# Side-chain swaps in a nanobody against an arsenate reductase family protein

The target was an arsenate reductase family protein from the Terrabacteria group.

Target sequence: MQFICYKRCSTCAKAKKFLDDNNIKYEYREIVEDIPTAKELKEIHKKSGKDIKKLFNTSGQKYRELNLKDKLKDMTDDEKYKLLSTDGILIKRPILLGDDFALLGFKEEEYKENLKIK

Starting nanobody, numbered sequentially along the chain: QVQLQESGGGLVQPGGSLRLSCAASGFTFESVGDSWVRQAPGEGREWVSFILVEFDKIYYADSVKGRFTIARDNVKNTLYLLMDSLKSDDTAVYYCAKTEELRENRSRIYWGQGTQVTVSS

Structure prediction before any mutation:
Amino acid sequence: MQFICYKRCSTCAKAKKFLDDNNIKYEYREIVEDIPTAKELKEIHKKSGKDIKKLFNTSGQKYRELNLKDKLKDMTDDEKYKLLSTDGILIKRPILLGDDFALLGFKEEEYKENLKIK
Amino acid sequence: QVQLQESGGGLVQPGGSLRLSCAASGFTFESVGDSWVRQAPGEGREWVSFILVEFDKIYYADSVKGRFTIARDNVKNTLYLLMDSLKSDDTAVYYCAKTEELRENRSRIYWGQGTQVTVSS
């Protein structure tokens, strides 16, 4: 199970604390150093069951500065996966990636449900 | 070993032009995304321009749109930023970045060392 995050992200810190407090074993992956490829992002997207826009860090500086909100409307899903793979700061984080799920962002109830924590 | 080296920076007057170059070597595969990023003294990084290579889609920050042009030369393996109508607000260190897809489903972004652009009035 991989925990994919950015070290300067406060939401990632909260999620990591939750995992550690519950003794969950995971492989830490730095999203800006080891960026998911377009193929891996397609798999993450499918496992998440969310709209593809949920993969984007829409509050991020690069997303705003390049006005990606308007550009995404004219992109195919494959173009979006490739765009996300070019720079990890564009990707919504944290991501908790298991065999049968991918959790985007941190919601404690989603973590409890998928990790079977009482 | 992947290496990126910027050149073409310098001191110019307002309204002047510069062409920045980013020479790339050591890439095994074609880059998937190419960027120019700048950082002014005491400020955070600002993304200036970006190419999504496979689809030839080009993006500019509003602050430079219409004045800057990003371009690639695949024969020379070089990325360019043509800067026209330069303003004092364009003073910064300019960095190029390129992303390569590695084996084993991982991508990695590489950064150059930066080149100083100073617009002085």
């Amino acid at each position: 199970m991989q925990f994919i995050c950015y070290k300067r992200c406060s939401t990632c810190a909260k999620a990591k604390k939750f995992l550690d407090d519950n003794n969950i074993k995971y492989e830490y992956r730095e999203i800006v150093e080891d960026i998911p490829t377009a193929k891996e992002l397609k798999e993450i997207h499918k496992k998440s069951g969310k709209d593809i826009k949920k993969l984007f860090n829409t509050s991020g500086q690069k997303y705003r500065e390049l006005n990606l909100k308007d550009k995404l409307k004219d992109m195919t899903d494959d173009e979006k996966y490739k765009l996300l793979s070019t720079d990890g700061i564009l990707i919504k984080r944290p991501i908790l990636l298991g065999d049968d799920f991918a959790l985007l962002g941190f919601k404690e109830e989603e973590y409890k449900e998928n990790l079977k924590i009482k | 070993q992947v290496q990126l080296q910027e050149s073409g920076g310098g001191l110019v007057q307002p309204g002047g032009s510069l062409r920045l170059s980013c020479a790339a070597s050591g890439f095994t595969f074609e880059s998937v995304g190419d960027s120019w990023v700048r950082q002014a003294p005491g400020e955070g990084r600002e993304w200036v321009s970006f190419i999504l290579v496979e689809f030839d889609k080009i993006y500019y920050a509003d602050s430079v749109k219409g004045r800057f042009t990003i371009a690639r030369d695949n024969v020379k393996n070089t990325l360019y930023l043509l800067m026209d109508s330069l303003k004092s607000d364009d003073t910064a260190v300019y960095y190029c970045a390129k992303t390569e897809e590695l084996r084993e489903n991982r991508s990695r972004i590489y950064w150059g060392q930066g080149t100083q652009v100073t617009v002085s009035s």

All structures and binding outcomes here were computed predictions, with nothing measured at the bench.

## V32I+R106Y+S107N

The binder's V32, in CDR1, lay against target K82 and T86. In CDR3, R106 touched target D34 and the like-charged R29, while S107 paired backbones with target I35. The change seemed to help predicted binding, and this mutant became the baseline.

I32 kept the same partners, and Y106 rested on target D34. N107 preserved the backbone pairing, reached target T37 and hydrogen-bonded to S85. Both the added bonding and relief of charge repulsion may have contributed.

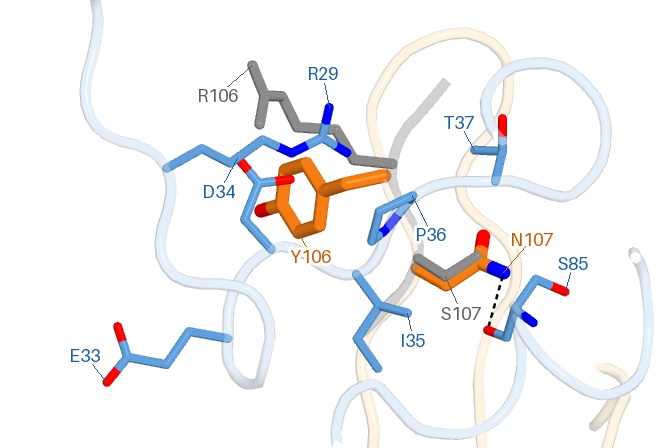
S107N and R106Y near target R29, D34, I35 and S85, with old side chains gray, new ones orange and target residues blue. The close-ups each come from a single predicted structure, whose polar contacts are dashed; the text goes by what most predictions agree on, which may be fewer bonds.

## I32H+F50S+Y59W+N107T

In CDR2, F50 covered target L66, L83 and T86, and Y59 met target L66, L68 and K71. I32 and N107 held the contacts just described. Once these swaps were made, the binder was predicted to grip far more loosely than the baseline.

No reliable pose emerged. Removing the F50 ring from a hydrophobic patch was a plausible cause, though not an isolated one.

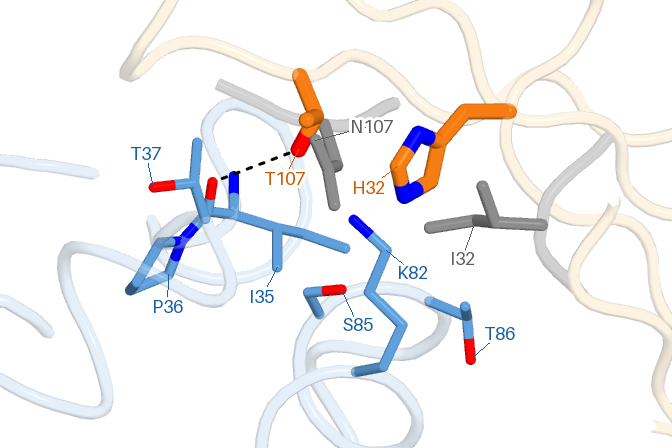
N107T and I32H near target I35, K82, S85 and T86.

## S31G+I32V+E100N+Y106R

The binder's S31 and E100 had no stable partners; I32 touched target K82 and T86, and Y106 target D34. Predicted binding moved downward.

V32 kept those contacts. R106 formed salt bridges with target E27 and D34, but renewed repulsion from target R29 may have offset them.

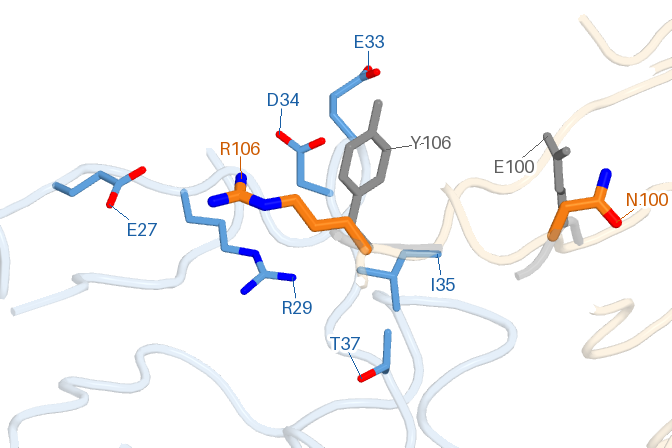
Y106R and E100N with target E27, R29 and D34.

## F50E+L52V+E101W

The binder's F50 and L52 shared target L83, and E101, in CDR3, formed a salt bridge with target K82. This form gripped far less tightly in the prediction.

It could not be placed with confidence. A carboxylate facing leucines would probably be costly, since they offer nothing to replace its lost water.

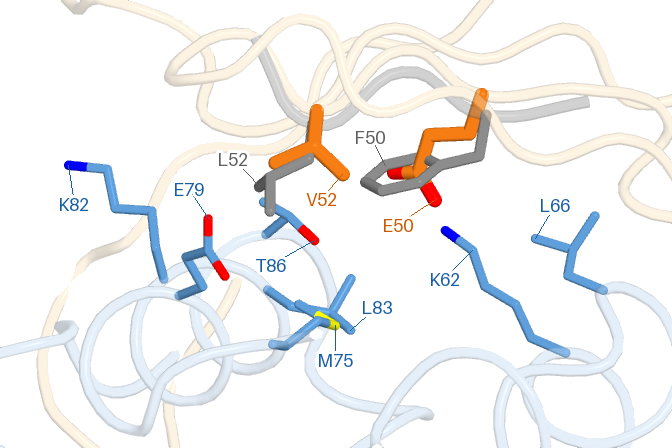
F50E and L52V laid onto the earlier pose, near target L66, K82, L83 and T86.

## I32V+E100M+L102I+Y106R

The binder's I32 and Y106 again started on target K82/T86 and D34, respectively; L102 grazed target T37, and E100 had no partner. The change seemed to do little to predicted binding.

R106 again met both target acids and R29, while the binder's F55, E101 and R108 picked up contacts. Arginine at 106 was evidently tolerable in some combinations.

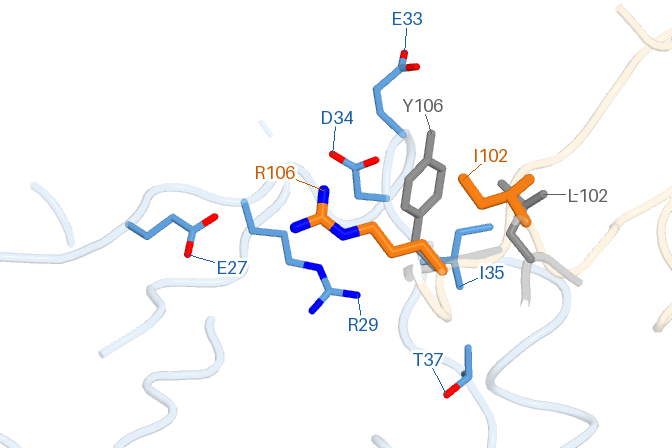
Y106R and L102I near target E27, R29, D34 and T37.

## D56N+K57S+L102T

In CDR2, K57 lay on target M75 and paired with E79, while D56 made no lasting contact. The binder's L102 grazed target T37. With these swaps made, the binder was expected to grip more tightly than the baseline, which it replaced.

S57 only brushed target E79, N56 and T102 had no stable partners, and Y59 now reached target M75. A shorter side chain may have made room for the tyrosine, outweighing the lost salt bridge.

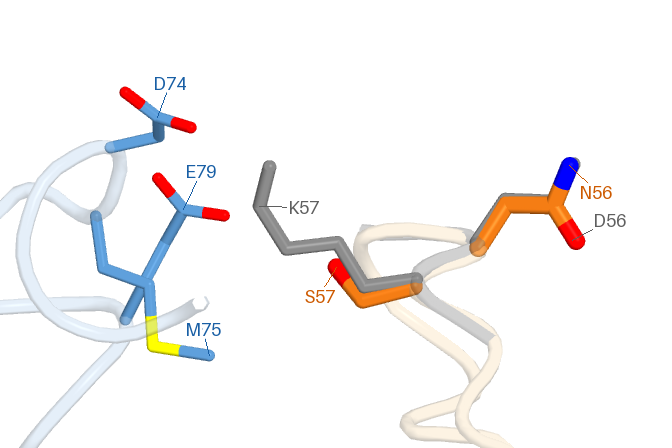
K57S and D56N near target D74, M75 and E79.

## Y59E+E101W+I109N

The binder's Y59 covered target L66, L68, K71 and M75. In CDR3, E101 paired with target K82, and I109 rested on target I35 and D87. Predicted binding fell steeply.

The pose was too uncertain to read. Replacing two largely hydrophobic side chains with polar ones probably cost packing, though the bulky tryptophan could also have interfered.

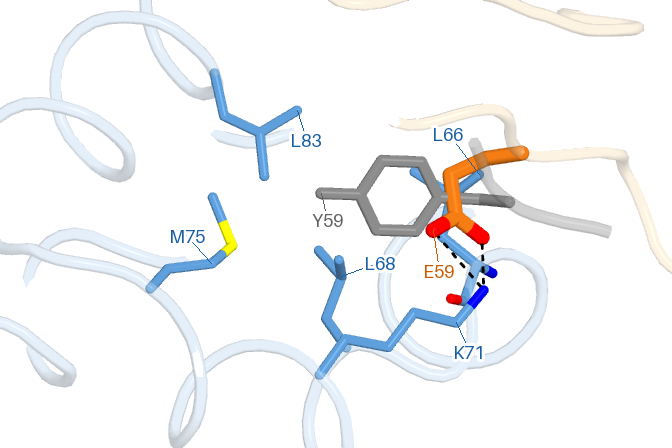
Y59E near target L66, L68, K71 and M75.

## I32T+Y106R+N107S+I109R

The binder's I32 touched target K82 and T86, while Y106, N107 and I109 together engaged target D34, I35, T37, S85 and D87. This form had a far weaker modelled grip.

T32 scarcely reached its partners, and S107 lost target S85 and T37. R106 and R109 made salt bridges to target D34 and D87, which apparently could not repay the lost packing and hydrogen bonds.

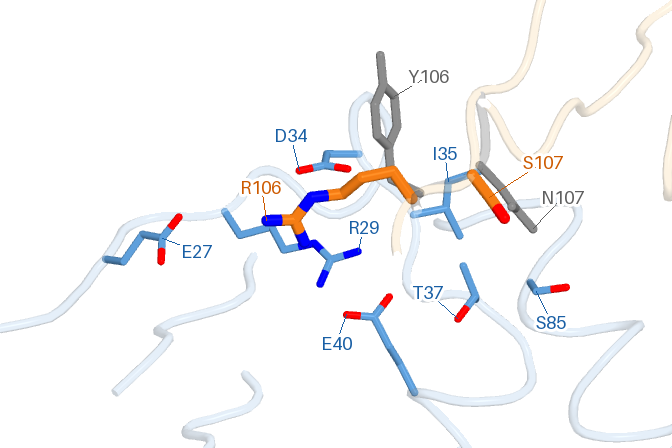
N107S and Y106R near target R29, D34, I35 and S85.

## S57N+Y59W+I109K

The binder's S57 brushed target E79, Y59 covered the patch around target L66, and I109 touched target I35 and D87. The change seemed to leave predicted binding about level.

W59 kept the tyrosine's partners, adding target L83 and a hydrogen bond to the L68 backbone. K109 paired with target D87 but left I35 and approached the like-charged K62. Gains and losses may have cancelled.

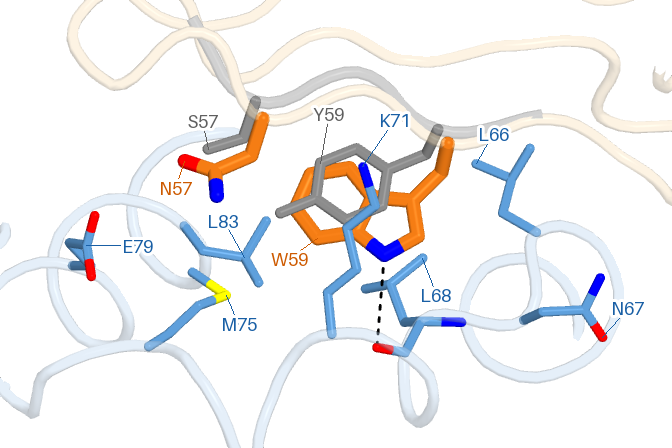
Y59W and S57N near target L66, L68, M75, E79 and L83.

## F50Y+Y59F+T99P

The binder's F50 and Y59 shared target L66, and T99, in CDR3, hydrogen-bonded to the target T86 backbone. Once swapped, the binder was predicted to hold far more loosely than the baseline.

Y50 bonded to target T86 but left L66, and F59 lost target M75. P99, which has no hydrogen-bond donor, lost the backbone bond. Any of these could have mattered, as could proline's constraint on the loop.

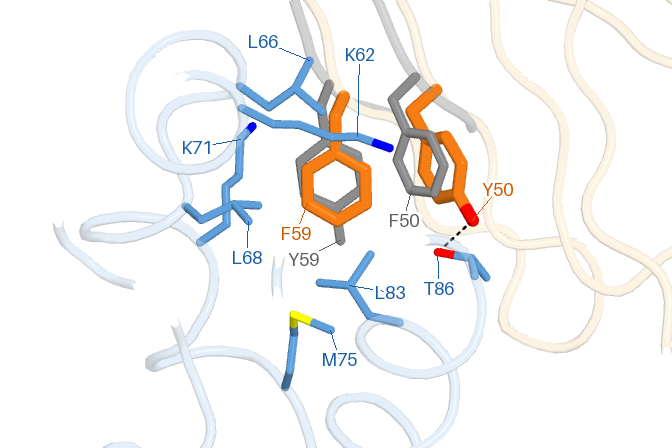
Y59F and F50Y near target L66, M75, L83 and T86.

## F55Y+Y59D+N107R

In CDR2, F55 lay along target E79 and K82, and Y59 on target L66 and L68; the binder's N107 bonded to target S85. The direction of predicted binding was sharply downward.

No dependable pose was found. Aspartate likely suited the leucines poorly, and arginine may have been too long for the asparagine's site.

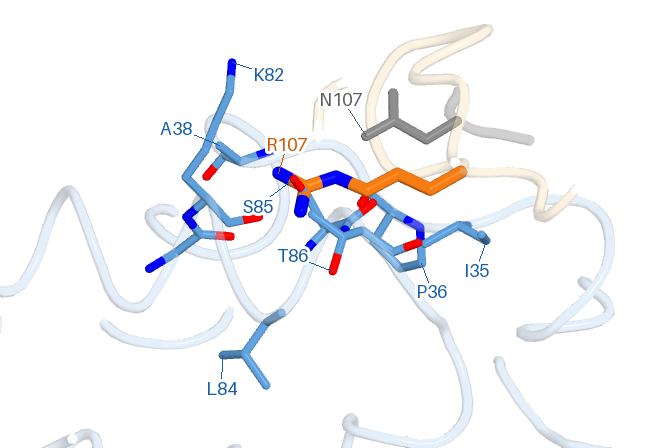
N107R laid onto the earlier pose, near target I35, P36 and S85.

## F55H+N105R+N107D+R108D

The binder's F55 and N107 began as above. N105 skimmed target R29, T37 and E40, and R108 skimmed target E33 and I35. This form was computed to grip far less tightly.

Its placement was unreliable, but the new aspartates could plausibly have been repelled by target E33 and D34.

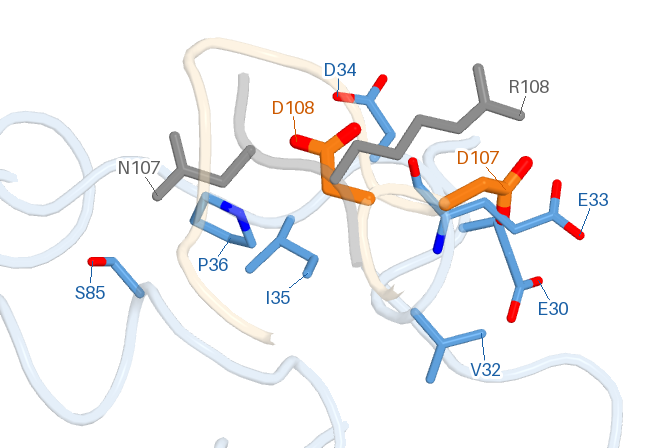
N107D and R108D laid onto the earlier pose, near target E33, D34, I35 and S85.

## S31I+I58T+N105G

The binder's S31 and I58 had no persistent contacts, and N105 only skimmed the target. The change seemed to do nothing appreciable to predicted binding.

T58 brushed target K71, and the binder's Y60 gained a backbone hydrogen bond to target N67. The swapped positions, being peripheral, were probably permissive.

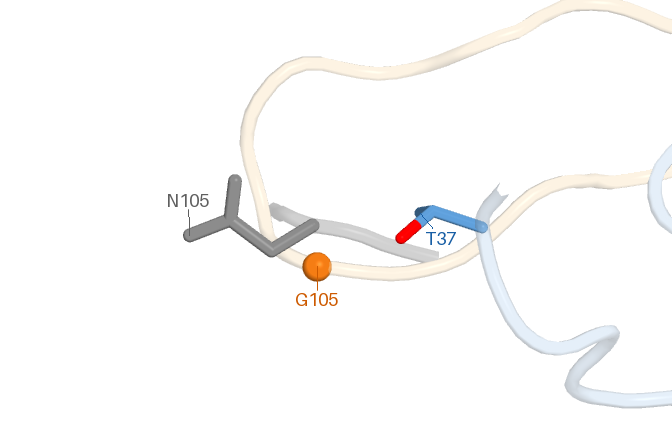
N105G near target T37.

## Y59Q+T99N+E101A

The binder's Y59 covered its hydrophobic patch, T99 bonded to target T86, and E101 paired with target K82. With these swaps in, the expected grip was far looser than the baseline's.

Q59 lost target L68 and M75, A101 lost the salt bridge, and N99 kept the bond to the target backbone. The missing ring was a likely contributor, though its effect was not separated from the others.

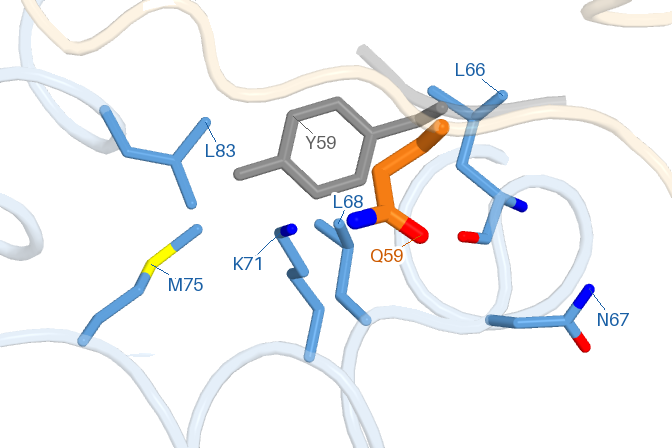
Y59Q near target L66, L68, K71 and M75.

## I58T+E100A+E104R+N105G

The binder's I58, E100 and E104 had no stable partners, and N105 lightly touched target R29, T37 and E40. Predicted binding moved upward, making this mutant the baseline.

T58 made a backbone hydrogen bond to target K71, while E101 traded its salt bridge with target K82 for contact with T37. I58T and N105G had been neutral alongside S31I, which suggested a role for E100A or E104R. Neither new side chain made lasting contact, but removing negative charge may have suited the acidic target surface near CDR3.

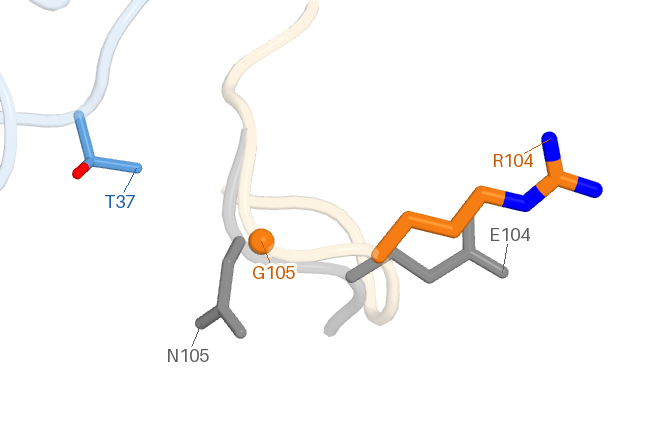
N105G and E104R with target T37.

## G33H+F55K+E101L

In CDR1, G33 grazed target T86. The binder's F55 lay along target E79 and K82, and E101 on target T37. This form gripped far less tightly in the model.

K55 paired with target E79 in place of the ring's packing, and L101 hardly reached target T37. H33 settled on target T86 while the binder's I32 and F50 lost it, suggesting that histidine crowded them out.

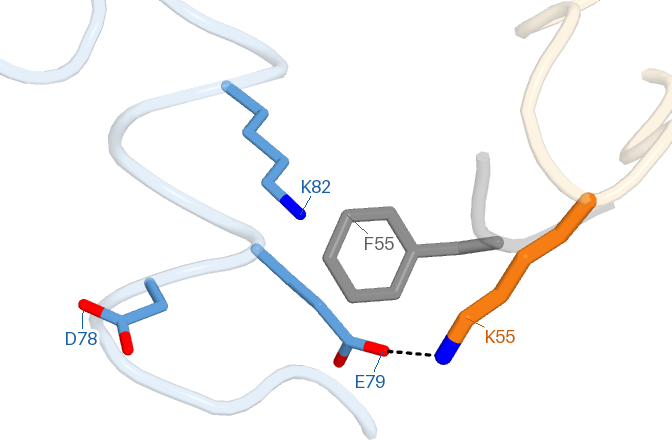
F55K near target D78, E79 and K82.

## S57A+T58L+Y106R

In this baseline, S57 hydrogen-bonded to target E79, T58 bonded to target K71, and Y106 rested on target D34. The change seemed to hurt predicted binding.

Both CDR2 hydrogen bonds disappeared, which probably contributed. R106 again combined salt bridges to target E27 and D34 with an unfavorable approach to R29.

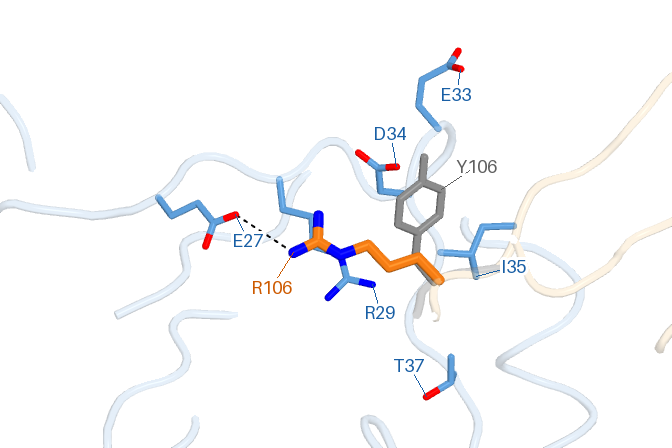
Y106R near target E27, R29 and D34.

## What this target wants from a binder

The best design carried V32I+D56N+K57S+I58T+E100A+L102T+E104R+N105G+R106Y+S107N and was predicted to bind far better than the start, with a confidently modelled interface.

Final sequence: QVQLQESGGGLVQPGGSLRLSCAASGFTFESIGDSWVRQAPGEGREWVSFILVEFNSTYYADSVKGRFTIARDNVKNTLYLLMDSLKSDDTAVYYCAKTAETRRGYNRIYWGQGTQVTVSS

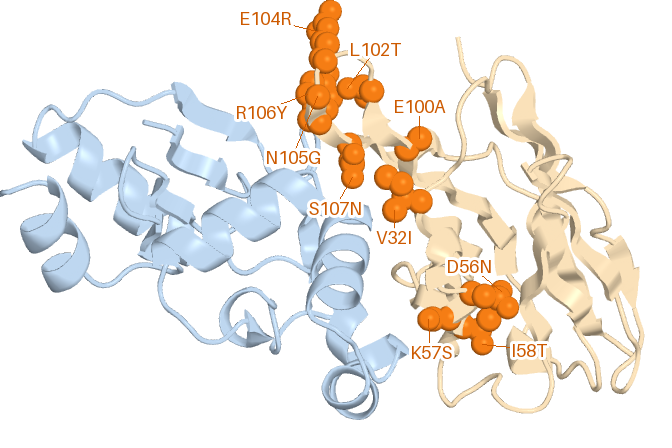
The whole final complex, with the target pale blue, the binder pale orange and side chains that differ from the start as orange spheres.

The predictions favored a hydrophobic core of binder W47, F50, L52 and Y59 over target L66, L68, M75 and L83, with F55 along target E79 and K82. Position 59 appeared to need a large ring, with tryptophan tolerated. Beside it, small polar residues at binder 57 and 58 bonded to target E79 and K71.

Around target T86, the preferred binder residues were an aliphatic I32, a tiny G33 and a hydrogen-bond donor at 99. Further along CDR3, the predictions favored neutral Y106 on target D34, N107 bonding to target I35 and S85, hydrophobic I109, and fewer acids at positions without contacts.

They argued against small or charged residues in the aromatic core, acids at binder 107 and 108, and giving up core packing for a salt bridge. Because every mutant combined several swaps, these preferences for individual positions remained inferences.